Engineer: The target is FliS, a bacterial flagellar secretion chaperone: MNTMKEANMRPSMYRNNVNKYAAVQNEAALEDASPHKLIQMLMSGFLMRVNAAKGAIDRGDFEGKSEQISKAIAIVGGLTDGLNAEEGGEIAENLSNLYSYINNRLFQASSENDIAILDEVAGLMRELKEAWDAIPERYL

The starting binder is this nanobody, numbered sequentially along its chain: QLQLVESGGGLVQAGGSMRLSCAASGSIAGYIMGWHRQAPGKQRELVAAIADDVGLYDDSVKGRFTISRDNTKNTVYLQMNSLKVEDTAVYYCARHEFGSGPRAYWGQGTQVTVSS

Structure prediction before any mutation:
């Protein structure tokens, strides 16, 4: 069921979309570079929470795992809410679909205590973060 | 129109603590809220952000500052501990939006002065 929405889960496509989205955002808000830094903080926070959830599973702390995964889901919610695709943002729609996929996988990982799913979503977010971090400072 | 009003700033000695509040005239639930600061002659910088109940921090304040929110009161807080002279700035509350509209709604700011 998620296969059609997942057709665009390849890292290179999402990296290209992130670069294009960031360029539009930076051009529209030349006086305030806070959005780039805020998104970096969100992505770093997500990766930290997923890593903590893996550690909690490894030591059998399933309540701690649930807490960390809930926090990761909240962070992705913030990233998703920032992707207003109202004005024909096809790139934002693709990222929204990716974030929705990540949240569904997080819910499943929590239900099954499945570290492999946590590794999958961390890999996806890491690729997006690398693209986001690589945006040249003059475009911020 | 959403209005954000910061309060709680003032003069404080280095090593001291201070709590800032940001009252919103409308809902903040579901939004990322942020605290920014602008020191004299510097650009405004993001200090802390909160997504739902998850706080995120710039490295310069991590471990000393805590952001929190009360959605039922439409209020965001910044607890600042172990204050340094370098923390002296005007602190601004923001409700962040990433769409094609305004990037954020901003408060008017509150001055925090840390004396040595």
């Amino acid at each position: 069921m998620n296969t059609m929405k997942e057709a665009n889960m390849r890292p290179s496509m999402y990296r290209n979309n992130v670069n294009k989205y960031a360029a539009v955002q930076n051009e529209a808000a030349l006086e305030d570079a806070s959005p780039h830094k805020l998104i970096q903080m969100l992505m770093s926070g997500f990766l930290m929470r997923v890593n903590a959830a893996k550690g909690a599973i490894d030591r059998g702390d399933f309540e701690g795992k649930s807490e960390q995964i809930s926090k990761a889901i909240a962070i992705v919610g913030g990233l998703t809410d920032g992707l207003n695709a109202e004005e024909g943002g096809e790139i934002a729609e693709n990222l929204s679909n990716l974030y929705s996929y990540i949240n569904n996988r997080l819910f499943q990982a929590s239900s099954e205590n499945d570290i492999a799913i946590l590794d999958e979503v961390a890999g996806l977010m890491r690729e997006l973060k690398e693209a986001w971090d690589a945006i040249p400072e003059r475009y911020l | 129109q959403l209005q954000l009003v910061e309060s709680g700033g003032g003069l404080v000695q280095a090593g001291g603590s201070m709590r800032l509040s940001c009252a919103a005239s409308g809902s903040i639930a579901g939004y990322i809220m942020g605290w920014h600061r602008q020191a004299p002659g510097k650009q405004r910088e993001l200090v802390a952000a909160i997504a739902d109940d998850v706080g995120l921090y710039d490295d310069s304040v991590k471990g000393r500052f805590t952001i929190s929110r009360d959605n039922t009161k439409n209020t965001v807080y910044l607890q600042m501990n172990s204050l340094k002279v370098e923390d002296t700035a005007v602190y601004y509350c923001a409700r962040h939006e990433f769409g094609s509209g305004p990037r954020a709604y901003w408060g008017q700011g509150t001055q925090v002065t840390v004396s040595s």

Where do they meet?

Analyst: All structures and binding effects here are computed predictions, not measurements. The site is mostly helical. The target's Leu38, Met41, Leu42 and Ile75 form a hydrophobic patch, covered by binder Ile32 in CDR1, Leu46 in the framework, Val54 and Leu56 in CDR2, and His96 and Phe98 in CDR3. Binder Asp58 forms a salt bridge with target Lys37, and binder Arg103 reaches target Gln25, Ala29 and Pro35.

Engineer: What do S100I and R103K do together in CDR3?

Analyst: The variant ranks lower, so the start remains the working design. Arg103 hydrogen-bonds to target Gln25, including its backbone, and rests against Ala29 and Pro35. Lys103 only grazes target Asn84, while Ile100 adds just a light touch on Gln25. Losing arginine's contacts is the likely cost, though the two changes aren't separated.

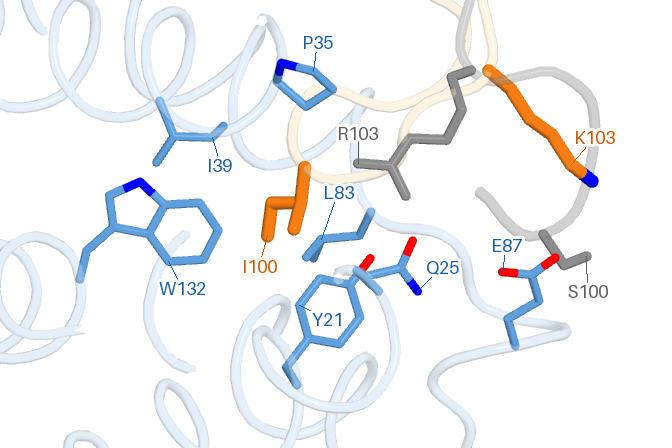
R103K and S100I near target Gln25 and Pro35, with old side chains in gray, new ones in orange and target residues in blue. Throughout, dashed lines are the polar contacts of just the one model drawn; the description keeps to bonds found in a majority of the models.

Engineer: What about A51F in CDR2?

Analyst: It is predicted to bind far more weakly and is dropped. Ala51 barely reaches target Leu42 and Ala74, whereas phenylalanine presses against Ala74, Gly77 and Gly78. The ring may be too bulky to sit so close to the helix.

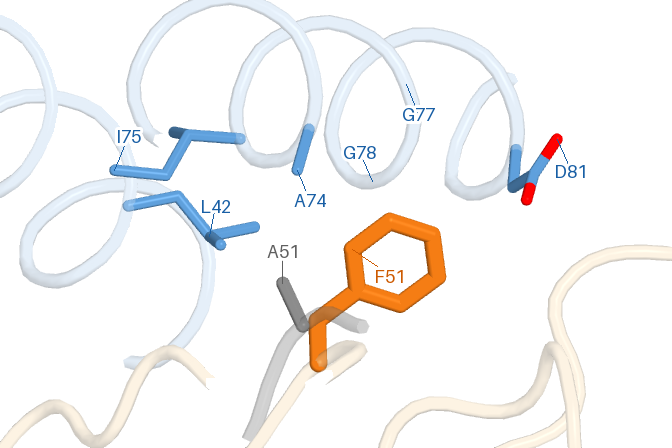
A51F beside target Leu42, Ala74, Gly77 and Gly78.

Engineer: And L56D, in the same loop?

Analyst: The predicted effect is strongly negative. Leu56 lies against target Met41 and Leu42, but with aspartate the binder has no reliable placement. Burying a charge on those hydrophobic side chains is probably costly. Leucine stays.

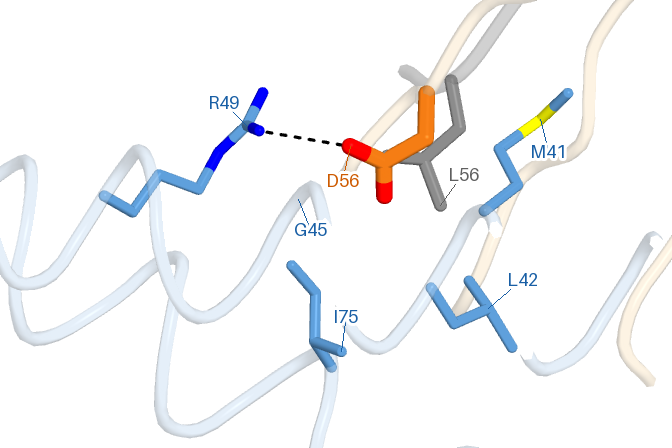
L56D with target Met41, Leu42 and Ile75.

Engineer: How does G30N in CDR1 fare with L56W?

Analyst: That pair ranks far lower, and neither is kept. Binder Gly30 originally brushes target Asp81, and Leu56 covers target Met41 and Leu42. The variant's pose is too uncertain to assign contacts. Tryptophan may overfill the patch, but the loss of glycine could also matter.

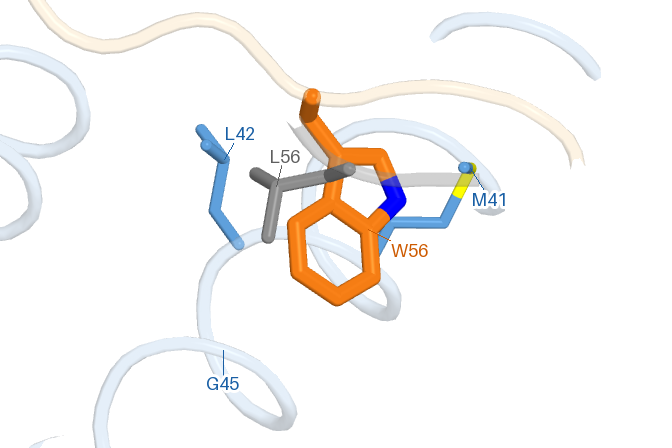
L56W with target Met41, Leu42 and Gly45.

Engineer: What happens with S100K and A104V in CDR3?

Analyst: This variant is superior by the score and becomes the working design. Neither serine nor lysine at 100 holds a steady contact, while Val104, unlike alanine, lightly touches target Glu31 and Ala33. Elsewhere, binder Phe98 gains target Pro35 and Ile39, and binder Pro102 gains target Ala28. The loop may settle better as a whole, but neither change can be credited alone.

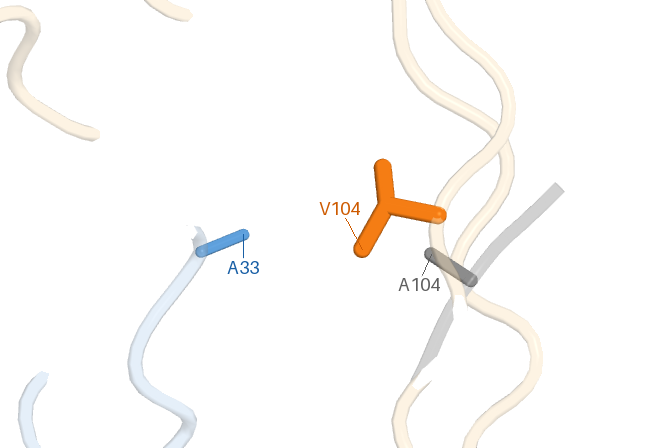
A104V beside target Ala33.

Engineer: What does P102Y do in that loop?

Analyst: It is predicted to boost binding and is carried forward. Proline contacts target Ala28 and Ala29. Tyrosine spreads across Ala29, Ala33, Ser34 and Pro35, and its backbone hydrogen-bonds to that of target Leu30. The broad ring and a backbone freed from proline's constraint plausibly suit this target loop, even though binder Phe98 loses target Pro35 and Ile39.

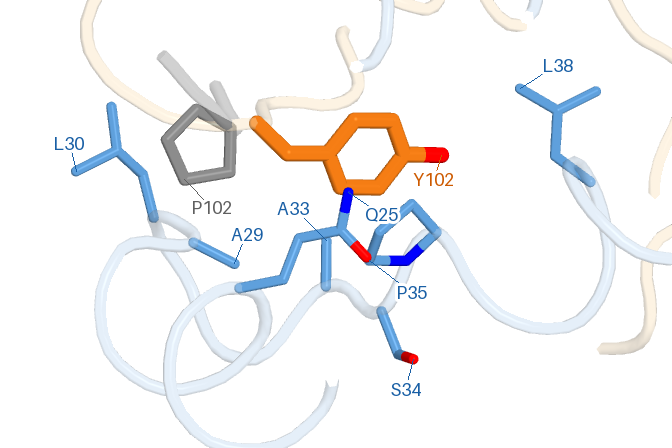
P102Y with target Ala29, Leu30, Ala33, Ser34 and Pro35.

Engineer: And F98L, also in CDR3?

Analyst: It ranks about the same, so Phe98 stays. Leucine retains the packing on target Leu38 and Gly82 and gives up Asp81, which suggests that contact contributes little.

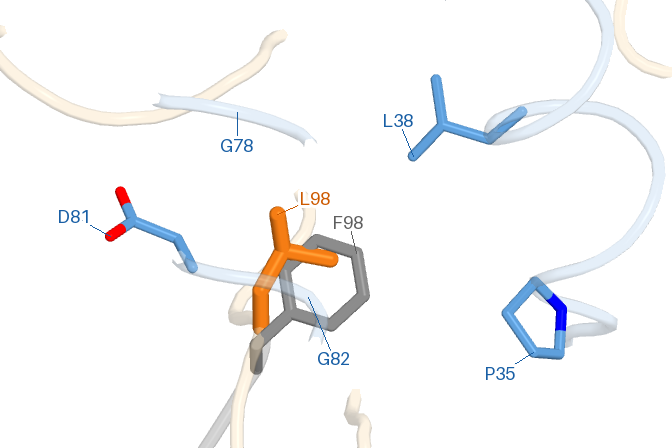
F98L with target Leu38, Asp81 and Gly82.

Engineer: How does Y102L compare?

Analyst: It is far inferior by the score, and tyrosine is retained. Leucine contacts target Gln25 and Ala29, losing Ala33, Ser34, Pro35 and the backbone bond to Leu30. Simply replacing proline seems insufficient, and a flat ring may be what holds this arrangement.

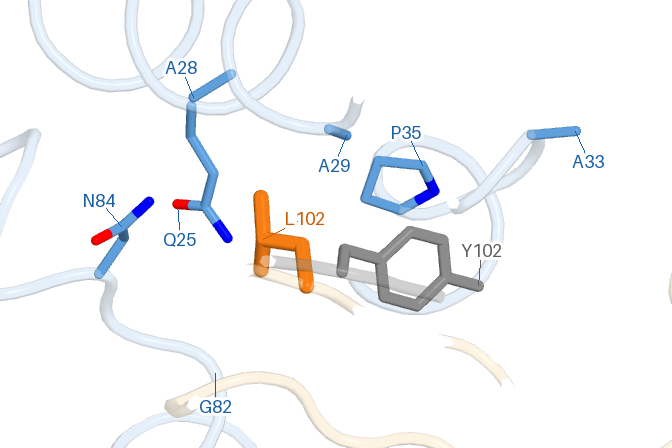
Y102L with target Gln25, Ala29, Ala33 and Pro35.

Engineer: What about V54W in CDR2?

Analyst: It is predicted to diminish binding sharply and is set aside. Val54 fits against target Lys71 and Ile75, while the tryptophan variant has no dependable pose. A lack of room beside that helix is a reasonable guess.

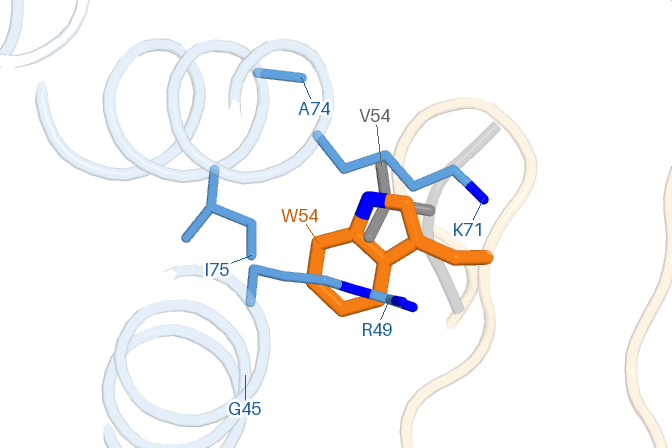
V54W with target Lys71, Ala74 and Ile75.

Engineer: What is the effect of Y102F?

Analyst: The predicted effect is roughly neutral, and the working design keeps tyrosine. Phenylalanine preserves the packing on target Ala29, Ala33, Ser34 and Pro35 and the backbone bond to Leu30. It also reaches target Leu38, while binder Ile32 gains Leu42. The ring appears to matter more than the hydroxyl.

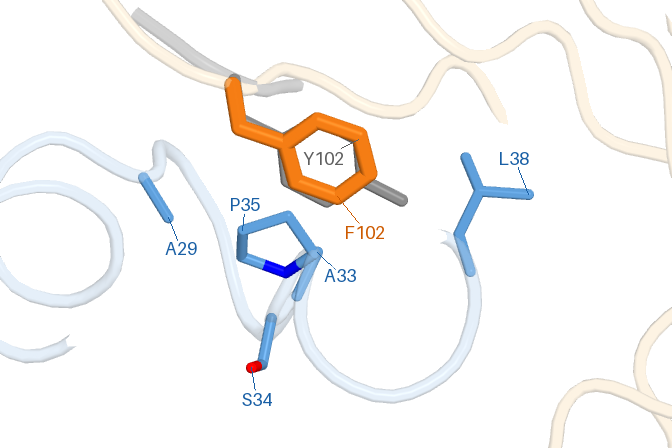
Y102F with target Ala29, Ala33, Pro35 and Leu38.

Engineer: And G101L, next door?

Analyst: The ranking hardly moves, so glycine stays. Leucine turns glancing contacts with target Ala28 and Leu30 into real packing. Binder Lys100 also meets target Glu86, and Tyr102 adds a backbone hydrogen bond with target Ala28. The contacts don't explain why no benefit follows.

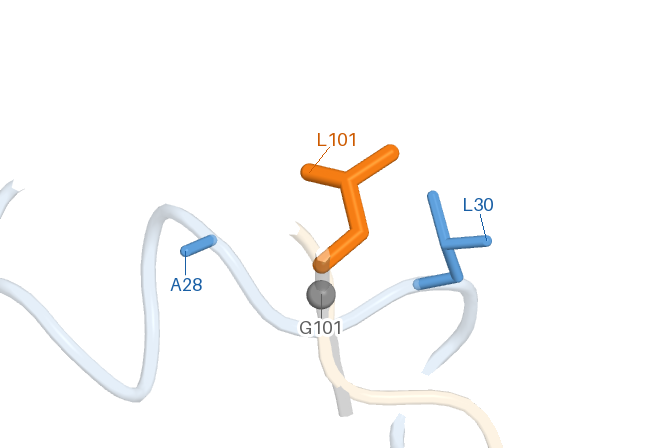
G101L beside target Ala28 and Leu30.

Engineer: How does L56F fare in CDR2?

Analyst: It ranks far lower and is discarded. Phenylalanine touches target Met41, Leu42 and Ile75, as leucine does in the working design, but the binder shifts. Its Val54, Asp58 and Phe98 lose packing on target Ile75, Lys37 and Asp81, respectively. Binder Ile32 gains target Leu42 and Gly78, and Phe98 gains target Ile39. The ring seems to fit only by pushing the interface into a poorer arrangement.

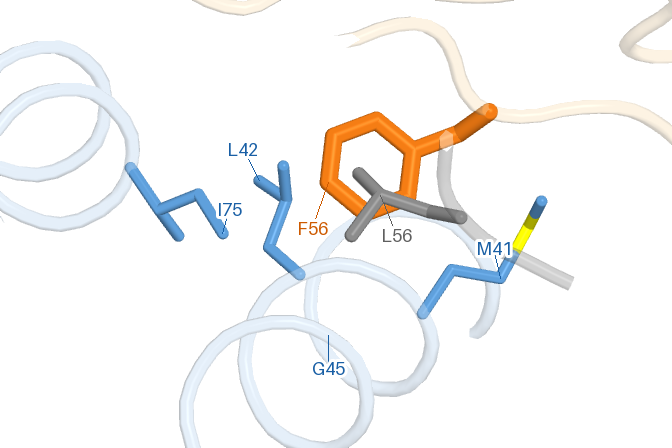
L56F with target Met41, Leu42, Gly45 and Ile75.

Engineer: What about F98Y?

Analyst: Predicted binding is essentially unchanged, and Phe98 remains. Tyrosine keeps target Leu38, Asp81 and Gly82 and adds a hydrogen bond to the backbone of Gly78. That bond may only repay the cost of taking the hydroxyl out of water.

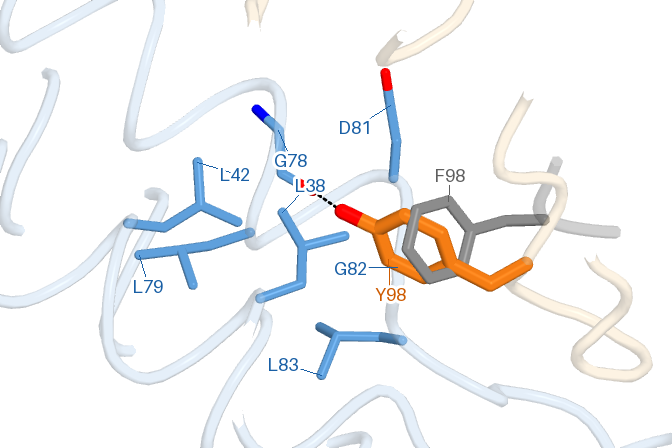
F98Y with target Leu38, Gly78, Asp81 and Gly82.

Engineer: And I32Y in CDR1?

Analyst: The variant is predicted to bind more weakly, so isoleucine stays. Ile32 rests on target Leu38. Tyrosine keeps that contact, lies against target Gly78 and hydrogen-bonds to its backbone, while binder Phe98 gains target Pro35. These additions don't account for the decline, though crowding is possible.

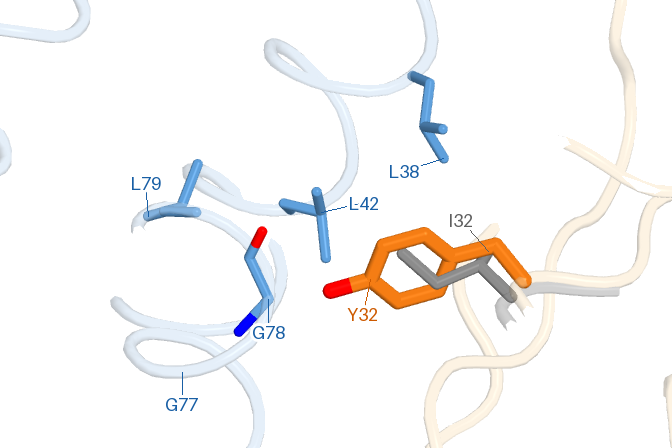
I32Y with target Leu38, Leu42 and Gly78.

Engineer: What comes of A49L in CDR2 with G101V in CDR3?

Analyst: The pair ranks about level with the working design and isn't adopted. Binder Leu49 firms up alanine's faint contacts with target Leu38 and Met41, and Val101 settles on target Leu30. Binder Lys100 gains target Glu86, and Tyr102 a backbone bond with target Ala28. However, binder Leu56 and Asp58 lose packing on target Met41 and Lys37, so gains and losses may cancel.

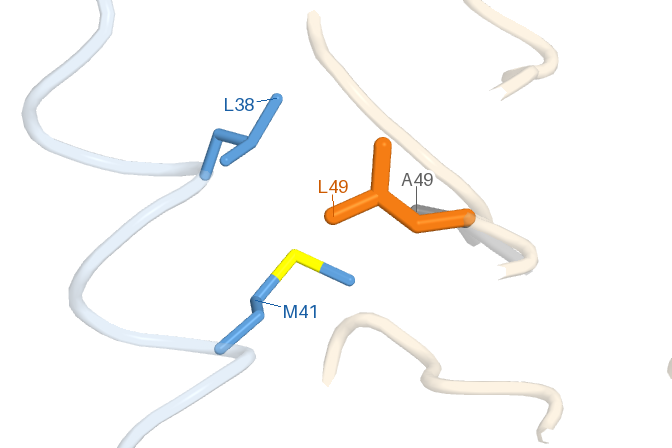
A49L beside target Leu38 and Met41.

Engineer: What does L56R do?

Analyst: Its predicted effect is strongly negative, and leucine is kept. Packing on target Met41, Leu42 and Ile75 gives way to an uncertain pose. A long, positively charged side chain seems to suit this hydrophobic spot as poorly as aspartate does.

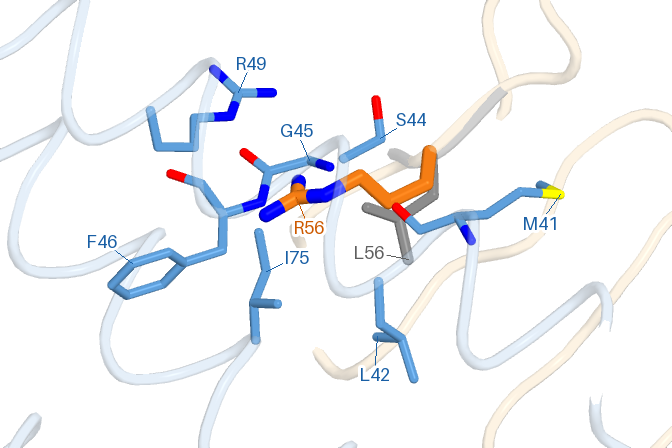
L56R laid onto the earlier design's pose, with target Met41, Leu42, Arg49 and Ile75.

Engineer: How about A51V?

Analyst: This variant is predicted to bind more tightly and becomes the working design. Alanine only skims target Leu42, while valine packs against both Leu42 and Ile75. It probably fills a small hydrophobic gap that cannot accommodate phenylalanine.

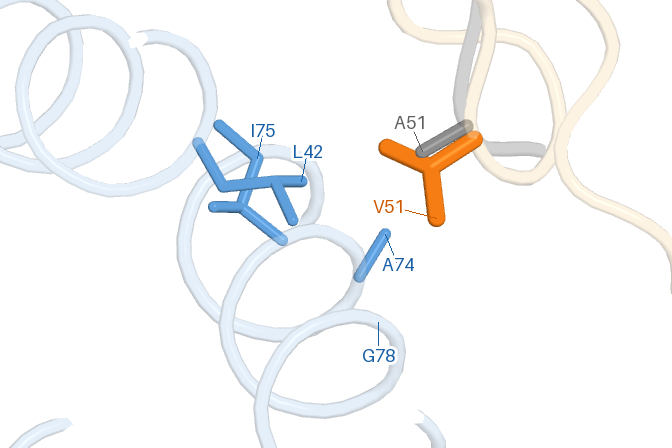
A51V with target Leu42, Ala74 and Ile75.

Engineer: And H96Y with G101I, both in CDR3?

Analyst: They are about equal to the working design by the score, so neither is kept. Tyr96 sits on target Leu38 just as histidine does. Ile101 contacts target Leu30, where glycine only grazes Ala28. Binder Ile32 gains target Gly78, while Asp58 loses packing on target Lys37, apparently an even trade.

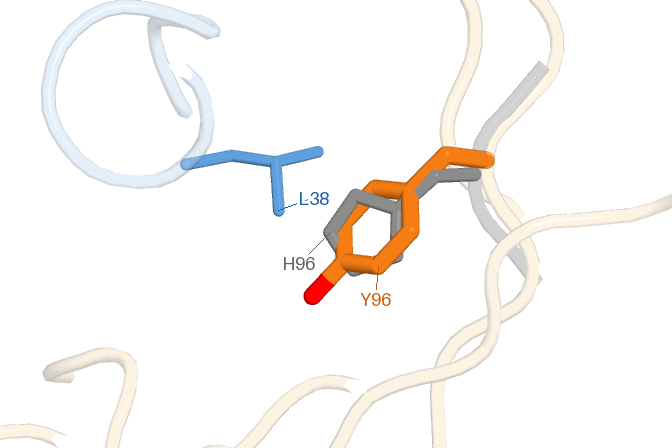
H96Y beside target Leu38.

Engineer: Which design ranks highest overall?

Analyst: The one carrying A51V, S100K, P102Y and A104V. It ranks far higher than the start, and its interface is predicted with confidence. Its sequence is: QLQLVESGGGLVQAGGSMRLSCAASGSIAGYIMGWHRQAPGKQRELVAAIVDDVGLYDDSVKGRFTISRDNTKNTVYLQMNSLKVEDTAVYYCARHEFGKGYRVYWGQGTQVTVSS

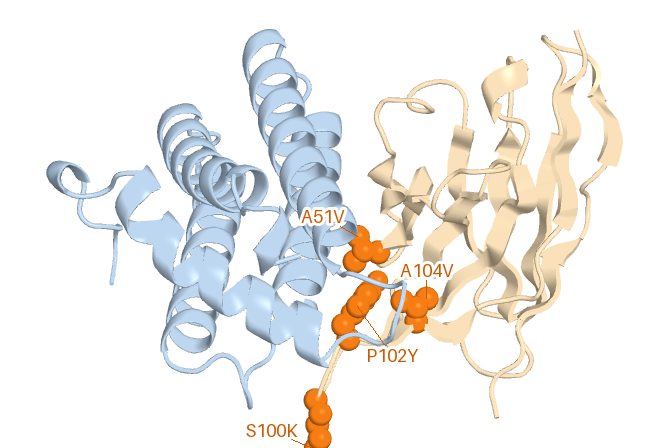
The final complex, with the target in pale blue, the binder in pale orange and side chains that differ from the start as orange spheres.

Engineer: What does this target want from a binder?

Analyst: The predictions favor modestly sized aliphatic side chains on the target's helical patch of Leu38, Met41, Leu42 and Ile75. The binder supplies Ile32, Leu46, Val51, Val54 and Leu56, with Asp58 forming a salt bridge to target Lys37 alongside. Leu46 and Asp58 are never varied, so their roles rest on contacts alone.

In CDR3, the predictions favor tyrosine or phenylalanine at 102, lying across the target from Ala29 to Pro35 with a backbone bond to Leu30. Binder Lys100 and Val104 are supported only as a pair. Position 98 accepts phenylalanine, leucine or tyrosine against target Leu38 and Gly82, and added bulk at 101 brings no clear gain.

They disfavor charge at binder position 56, aromatic rings at 32, 51, 54 and 56, and leucine at 102. Extra contacts alone don't ensure better predicted binding: the favored pattern is a broad ring on the target's loop and compact hydrophobic side chains against its helices.